# Side-chain edits in a minibinder against a CobE/GbiG domain

An arginine on a strand of the target, a CobE/GbiG C-terminal domain-containing protein, stood out in the binding site, where it paired with acidic side chains of a 68-residue minibinder. All structures and outcomes here were computed, and none was confirmed by experiment.

Target sequence: MVGHEGMISSPQISIGFGCSSRANCDDIIQLIQACTSEMRGDGIVATLDRRAAMGALVAETLGLRLVVFPASTLAKVPGTSTHSPLALTMTDTGNVAEASALASLGPGARLVVRRRTGRFCTCAVAALPQAEDQ

Starting binder sequence: GPGKSVAEQVEDLIEAVQKDADAAVPAFKAFLERNGFPANMSRSKLKKEMLAFTEEMKDFVFILDKDN

Predicted structure:
């Protein structure tokens, strides 16, 4: 990943994903590709630290870096979608895909693809704002 | 209890909903009852709650299965 400026640049997008124990890498990749089909630029893969092994496989397949977060960090990320009070009751994080995407880019990040679901997995995409030259 | 952990029950529900959401509603009601959650609601409300729950639980299930 080499930028025009000849320096290591910050990623333009973050691909956050979550998965249950029954997910396989192929299903996660397929979902990510669907979520990012209209996008250009450098990216990173983000997920929960307990999913680091799957995250590494996904990131390697896509040729991207991986960043992981503990559940306590993800639980504090504002602006994520939730539609199930029961899920909130039963989990600490709620929305791994959206929260990890936002957390990995830091302040100013915004969701550009809200959580979408696959067979046993989820994906969301966050981006940092960019100035338009048009 | 005997048989499946809560995490396994949730994974089974996710799979059942993917196969046939309407057919999965009774299993969701039983899941709520088995795990001590309010389950006395209309079938329509049960289905709505089931769909929202199983979609969100695809993010991460392992927290529910605390063996330590």
């Amino acid at each position: 990943m080499v930028g025009h400026e000849g320096m290591i640049s910050s990623p333009q997008i973050s691909i956050g994903f979550g998965c249950s124990s029954r997910a396989n890498c192929d299903d996660i990749i397929q979902l990510i590709q669907a979520c990012t089909s209209e996008m250009r630029g450098d990216g990173i893969v983000a997920t929960l630290d307990r999913r680091a092994a799957m995250g590494a496989l996904v990131a390697e397949t896509l040729g991207l870096r991986l960043v992981v977060f503990p559940a306590s960090t993800l639980a504090k990320v504002p602006g994520t979608s939730t539609h199930s009070p029961l899920a909130l009751t039963m989990t600490d994080t709620g929305n791994v895909a959206e929260a990890s995407a936002l957390a990995s880019l830091g302040p100013g990040a915004r969701l550009v693809v809200r959580r979408r679901t696959g067979r046993f997995c989820t994906c969301a995409v966050a981006a940092l704002p960019q100035a338009e030259d048009q | 209890g005997p048989g499946k952990s809560v995490a396994e029950q949730v994974e089974d529900l996710i799979e059942a909903v993917q196969k046939d959401a309407d057919a999965a509603v009774p299993a969701f009601k039983a899941f709520l009852e088995r795990n001590g959650f309010p389950a006395n609601m209309s079938r329509s409300k049960l289905k709505k709650e089931m769909l929202a729950f199983t979609e969100e639980m695809k993010d991460f299930v392992f927290i529910l299965d605390k063996d330590n």

That arginine, target R115, faced the binder's third helix. The first helix lay against target S20, R22 and F120, while binder phenylalanines covered target L86 and M90. Each variant was made from, and compared with, the running best. Edited positions always belong to the binder.

## 1. I to Q at position 14

Binder I14, in the first helix, rested against target F120. The modeled complex suggested that glutamine loosened binding relative to the start, which remained the running best. Q14 only grazed F120, and binder E56 lost its salt bridge to target R115. A polar amide probably suited the aromatic ring less well than a hydrocarbon did.

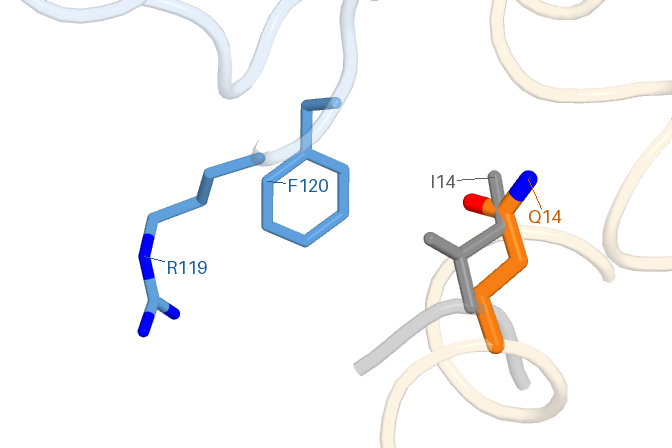
I to Q at position 14, with the old side chain gray, the new one orange, and target R119 and F120 blue. Dashes in these pictures mark polar contacts in a single prediction; only those that persist from model to model count as bonds in the text.

## 2. E to H at position 55

Binder E55, in the third helix, lay against target T117 and hydrogen bonded to it. Edited to histidine, the binder was predicted to bind far less strongly, and the edit was dropped. The variant could not be placed reliably on the target, so no contacts were available to explain the loss.

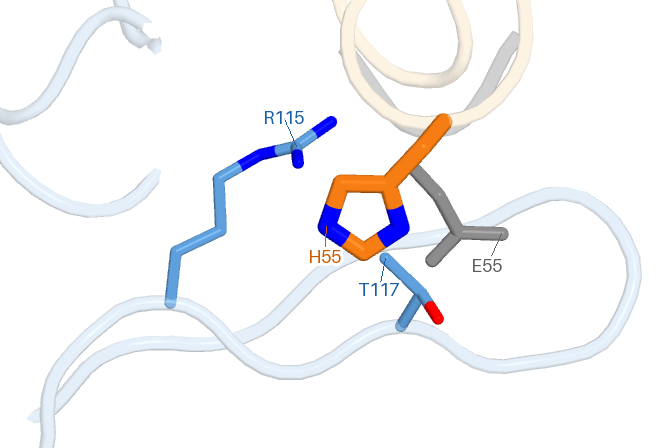
E to H at position 55, beside target R115 and T117.

## 3. E to A at position 55 and K to M at position 58

Binder E55 and its third-helix neighbor K58 both touched target T117, and K58 also met F120 and the backbone of C19, S20 and G118. Judged against the running best, this variant's predicted hold was neither firmer nor looser, and it was not kept. A55 lost the T117 hydrogen bond, while M58 lost those to C19 and G118 but reached target C121 and T122. Added packing may have offset the lost bonds.

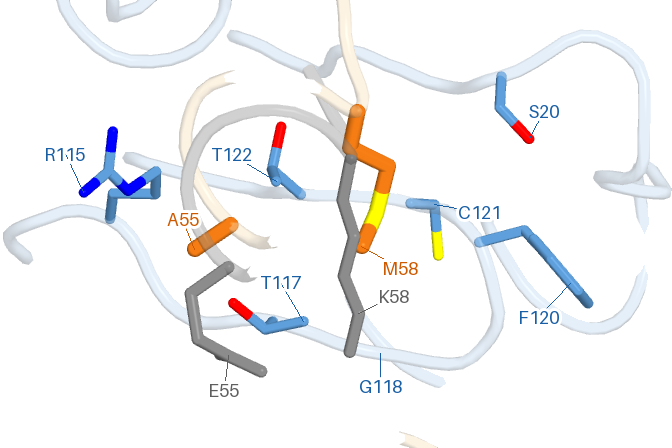
E to A at position 55 and K to M at position 58, with target T117, F120, C121 and T122.

## 4. E to D at position 56

Binder E56, in the third helix, hydrogen bonded to the target loop from T82 to S84 and formed a salt bridge with R115. With aspartate, the binder was predicted to grip the target far better, and it became the running best. D56 kept the salt bridge and the bonds to the H83 and S84 backbone, while binder M57, D59 and F60 gained contact with target M90, R115 and A87, respectively. The same charge on a shorter side chain probably let the helix sit closer.

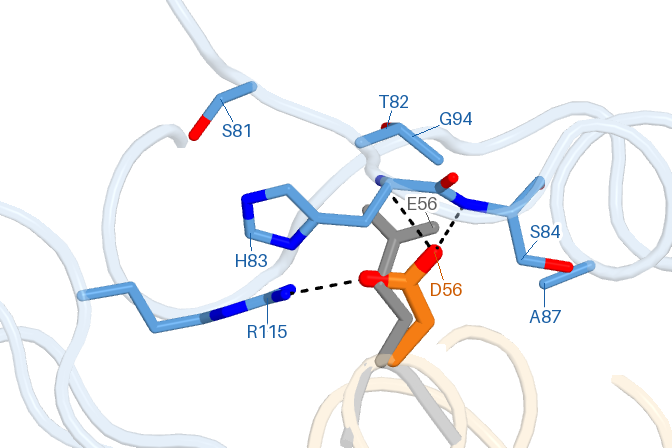
E to D at position 56, among target T82, H83, S84, A87 and R115.

## 5. F to S at position 60

Binder F60, a turn farther along, lay against target A87, T91, G94 and N95. According to the structural model, serine increased binding, and the edit was carried forward. S60 made only light contact with target T91 and G94 to V96, while binder D59 gained contact with N95. The ring may have crowded this loop, whose backbone could better accommodate a small polar group.

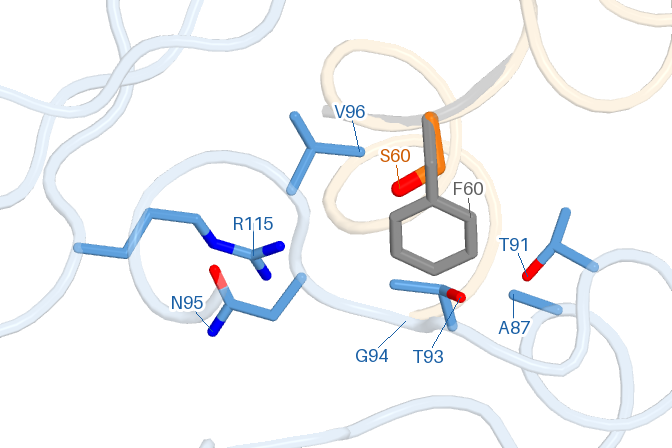
F to S at position 60, near target A87, T91, G94 and N95.

## 6. F to M at position 62

Binder F62, late in the third helix, touched target S20, S21 and R51, and its backbone hydrogen bonded to R50. Given methionine, the expected binding was essentially unaltered, and the running best stood. M62 kept the backbone bond and lay against target L48, R50 and R51, apparently exchanging one set of contacts for another of similar value.

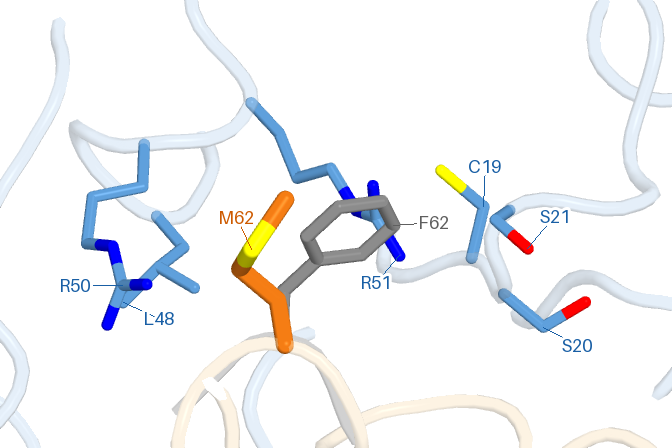
F to M at position 62, with target S20, S21, L48, R50 and R51.

## 7. E to Y at position 55 and I to Y at position 63

Binder E55 bonded to target T117, while I63, near the end of the same helix, nestled among target L48, A71, T91 and T93. The modeled complex suggested that the tyrosines loosened binding, and neither was kept. Y55 spread across target H83, R115 and T117. Y63 reached V96 but lost L48 and a backbone bond to R50. Either ring may have been too bulky, but their effects could not be separated.

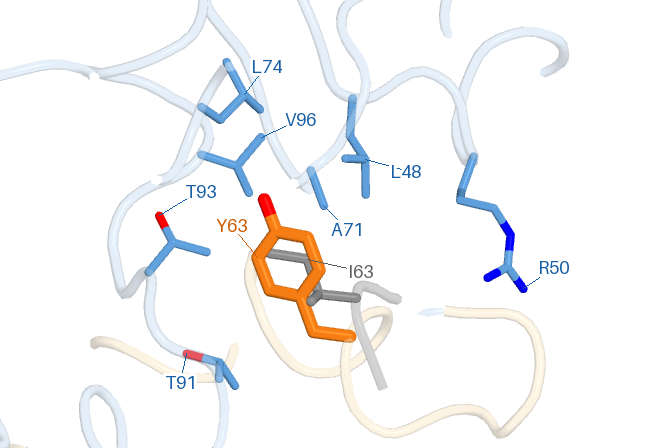
I to Y at position 63, among target L48, A71, T91, T93 and V96.

## 8. E to I at position 55 and F to A at position 62

Binder E55 still bonded to target T117, and F62 touched target S20, S21 and R51. With both edits, the binder was predicted to bind more strongly, and it became the running best. I55 only brushed the target and A62 retained just R51, but binder D56 gained contact with target T82 and G94, and binder E11 formed a salt bridge with target R22. The pair may have let other residues settle better, though neither edit could be credited alone.

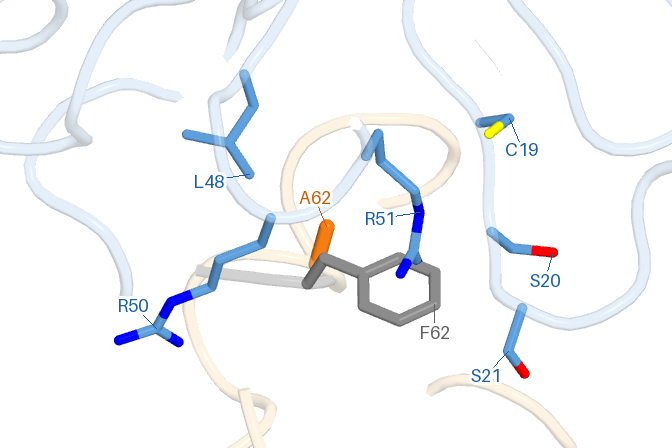
F to A at position 62, beside target S20, S21, R50 and R51.

## 9. F to R at position 37

Binder F37, in a loop, covered target L86 and M90. Judged against the running best, the arginine variant's computed hold was about the same, and F37 stayed. R37 touched only L86. Other binder residues still covered M90, which may have made the ring dispensable.

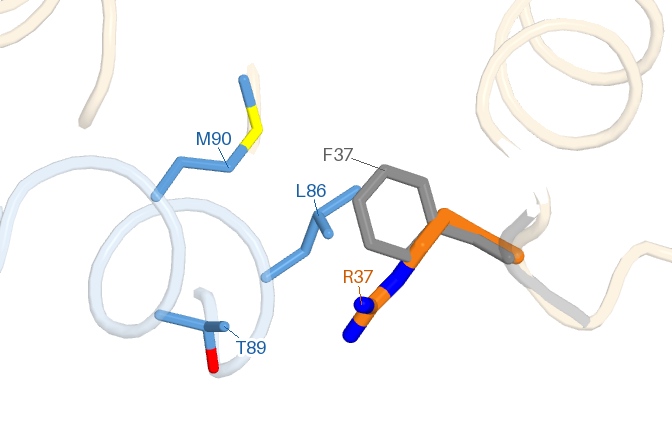
F to R at position 37, near target L86, T89 and M90.

## 10. Q to Y at position 18

Binder Q18, in the first helix, leaned on target F120. With tyrosine, the binder was predicted to grip about as well as before, and the edit was not adopted. Y18 lay against target R119 instead, and binder E15 gained a salt bridge to that arginine. These peripheral contacts appeared roughly interchangeable.

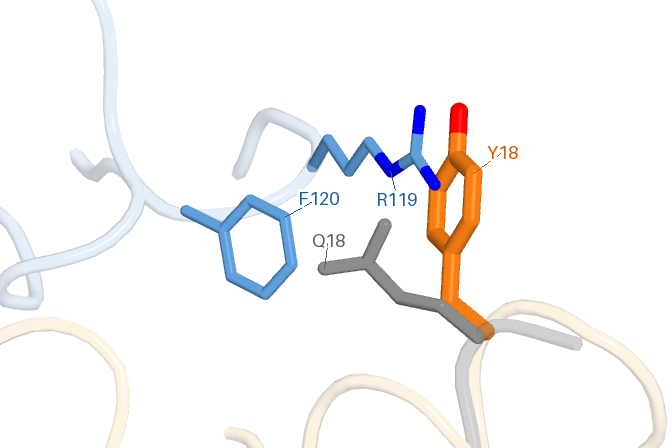
Q to Y at position 18, beside target R119 and F120.

## 11. Q to M at position 18

Binder Q18, still against target F120, was next replaced by methionine. According to the structural model, this left binding essentially unaffected, so glutamine remained. M18 touched both target R119 and F120. Together with the tyrosine result, this suggested that side-chain identity mattered little here.

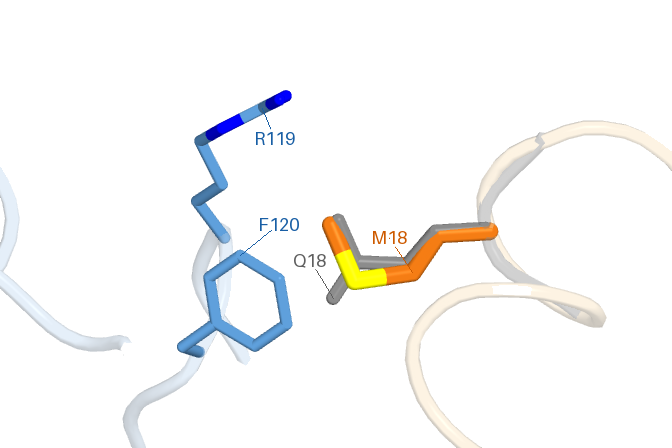
Q to M at position 18, beside target R119 and F120.

## 12. I to E at position 55 and A to D at position 62

Binder I55 skimmed target H83, R115 and T117, and A62 touched target R51. Given acids at both positions, the expected binding was diminished, and the variant was set aside. E55 lay against T117 without its earlier hydrogen bond, and D62 formed a salt bridge with R51. Binder D56, however, lost contact with target T82 and G94. Poorer seating there may have outweighed the new charge pair, and either edit could have been responsible.

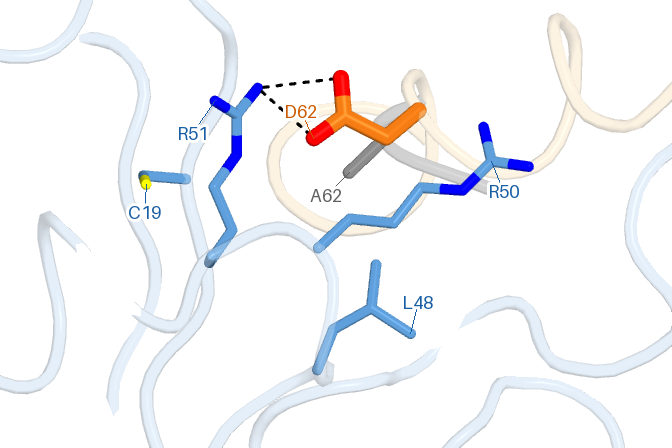
A to D at position 62, with target L48, R50 and R51.

## 13. D to H at position 59

Binder D59, in the third helix, sat among target G18, N95, V96 and T122. It hydrogen bonded to T122 and the V96 and A97 backbone, and formed a salt bridge with R115. The modeled complex suggested that histidine loosened binding, so D59 was retained. H59 kept those hydrogen bonds, but its link to R115 became an ordinary hydrogen bond. The missing negative charge was a likely cause.

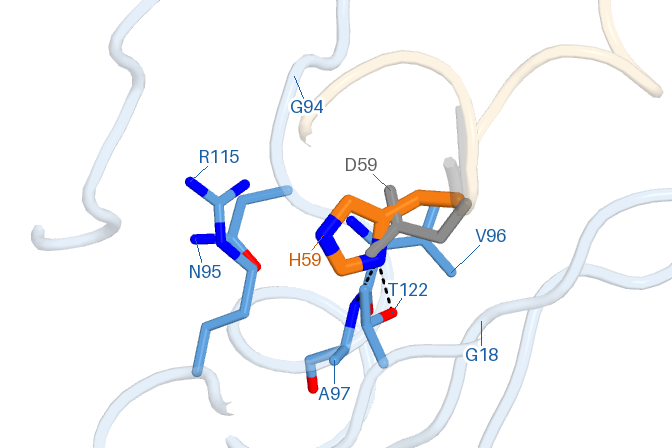
D to H at position 59, among target V96, A97, R115 and T122.

## 14. E to D at position 11 and D to E at position 65

Binder E11, in the first helix, bonded to target S20, S21 and R22, while the backbone of D65, in the binder's tail, bonded to target R50. So edited, the binder was predicted to bind about as strongly, and the running best stood. D11 still bonded to the serines but lost the R22 salt bridge. Binder E65 and D67 paired with target R51 and R50, respectively, while binder S60 lost its bonds to target G94 and N95. Gains and losses may have canceled.

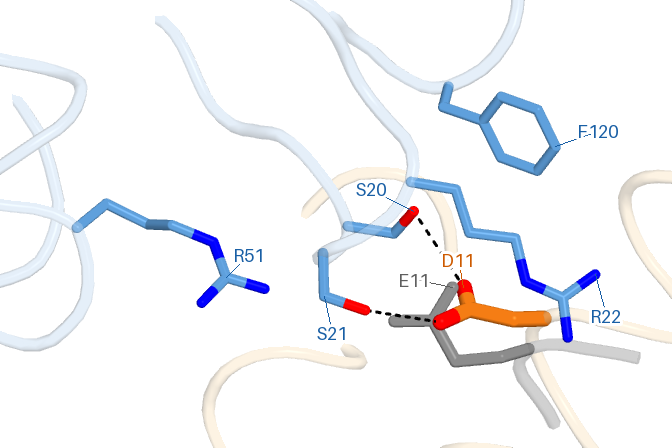
E to D at position 11, near target S20, S21 and R22.

## 15. E to I at position 15

Binder E15, in the first helix, formed a salt bridge with target R22 and touched F120. Against the running best, the isoleucine variant's modeled hold was neither firmer nor looser, and it was not kept. I15 rested on R22, and binder E11 and D12 also lost their salt bridges to it. Those pairings probably contributed little, as is common where water competes for surface charges.

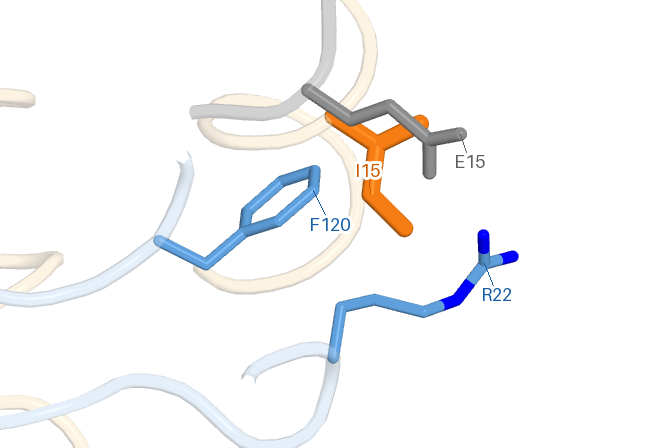
E to I at position 15, beside target R22 and F120.

## 16. S to N at position 60 and I to A at position 63

In the running best, binder S60 hydrogen bonded to the backbone of target G94 and N95, and I63 occupied the pocket formed by target L48, A71, T91 and T93. With these edits, the binder was predicted to grip worse, and both were dropped. N60 bonded to T91 and G94 but not N95, and A63 reached only T91. An underfilled pocket was a plausible cause, although the larger residue at position 60 could have contributed.

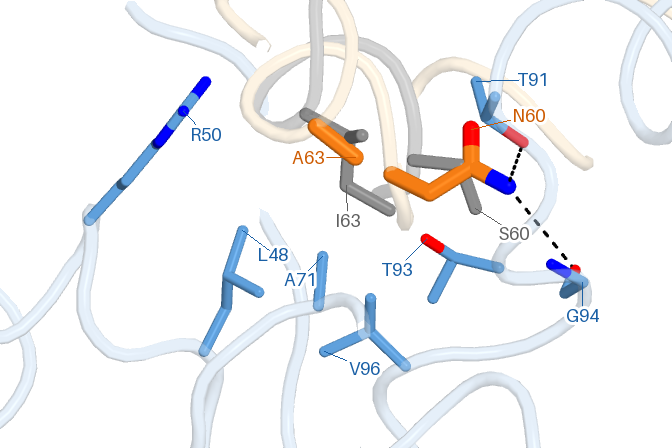
S to N at position 60 and I to A at position 63, with target L48, A71, T91, T93 and G94.

## 17. D to V at position 59

The carboxylate of binder D59 linked target R115, T122 and the V96 and A97 backbone. According to the structural model, valine greatly decreased binding, and aspartate again stayed. V59 lay against the same neighbors but made none of those polar bonds. It probably covered polar target groups without satisfying them, which would explain why it fared worse than histidine, a residue still able to hydrogen bond.

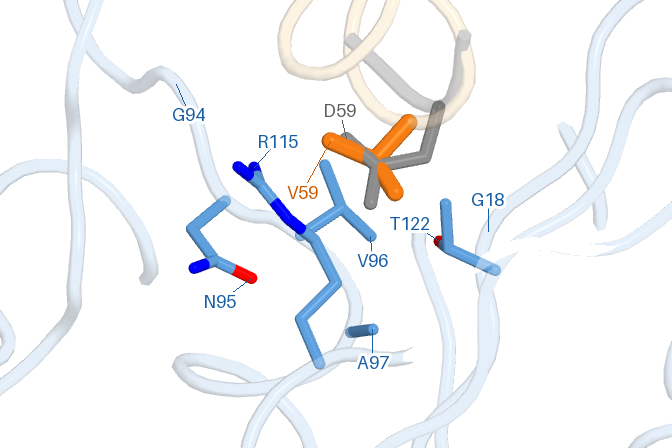
D to V at position 59, among target G18, V96, A97, R115 and T122.

## 18. A to L at position 62 and I to E at position 63

Binder A62 touched target R51, and I63 sat between target L48, A71, T91 and T93. Given these edits, the expected binding was sharply diminished, and neither was carried forward. L62 added contact with target L48 and R50. E63 hydrogen bonded to target T93 and the D92 backbone, but it left L48 and approached the negative side chain of D92. Repulsion and partial burial of a charge were likely causes, since methionine had earlier been tolerated at position 62, but the edits were not tested separately.

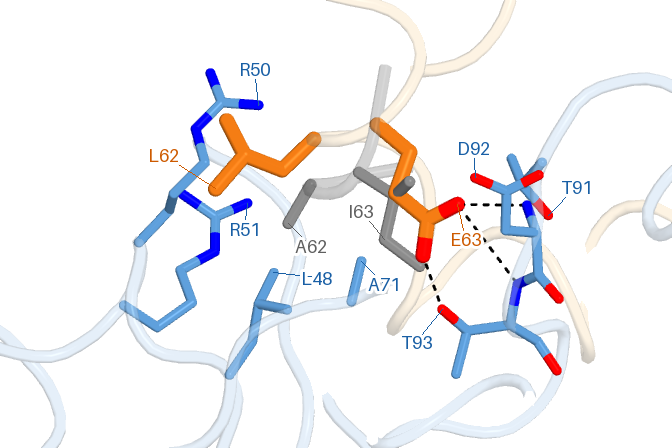
A to L at position 62 and I to E at position 63, with target L48, R50, R51, D92 and T93.

## 19. E to Y at position 15

Binder E15 paired with target R22 and lay against F120. The modeled complex suggested that tyrosine did not appreciably change binding, and the edit was not adopted. Y15 touched both residues without a salt bridge, and binder E11 switched its charge pairing from R22 to target R51. As with isoleucine, an acid seemed unnecessary here.

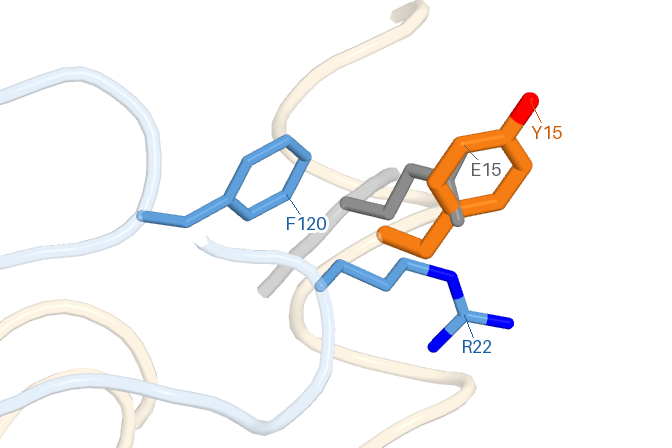
E to Y at position 15, beside target R22 and F120.

## The overall best design

Variant 8 was the overall best, with a confidently modeled interface and predicted binding far better than that of the start. It carried E to I at position 55, E to D at position 56, F to S at position 60 and F to A at position 62, all in the third helix.

Final binder sequence: GPGKSVAEQVEDLIEAVQKDADAAVPAFKAFLERNGFPANMSRSKLKKEMLAFTIDMKDSVAILDKDN

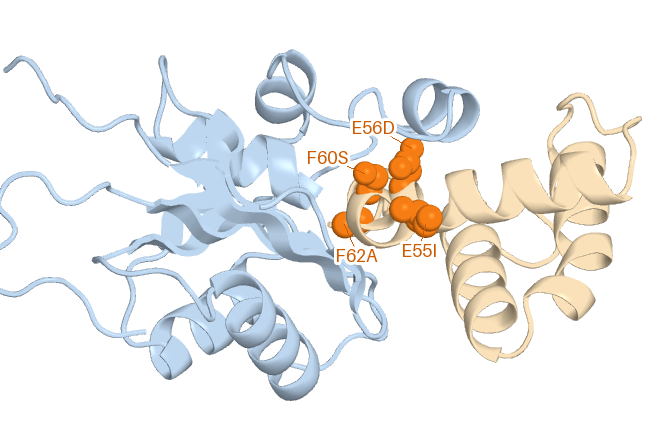
The whole final complex, with the target pale blue, the binder pale orange, and side chains that differ from the start as orange spheres.

## What the predictions favored for this target

The predictions favored a third helix anchored by short acids beside target R115. Aspartate far outperformed glutamate at binder position 56, where it also bonded to the backbone of target H83 and S84. At position 59, aspartate supplied both a charge and hydrogen bonds that nonpolar contact did not replace.

Around these anchors, the favored binder had a small polar residue at position 60 and a medium-sized nonpolar one, isoleucine, at position 63, although position 63 was only ever edited alongside another. Isoleucine at 55 and alanine at 62 were favored as a pair. In the first helix, nonpolar isoleucine was preferred at position 14, against target F120, whereas positions 15 and 18, like loop position 37, tolerated the replacements tried.

The predictions argued against histidine at position 55, a bulky ring at 60 and removal of the acid at 59. Less directly, they disfavored overfilling or emptying the pocket around position 63, and especially placing an acid there, near target D92. Variants with added salt bridges to target R50, R51 or R119 brought no predicted gain, so a close fit of the third helix appeared to matter more than extra contacts at the edges.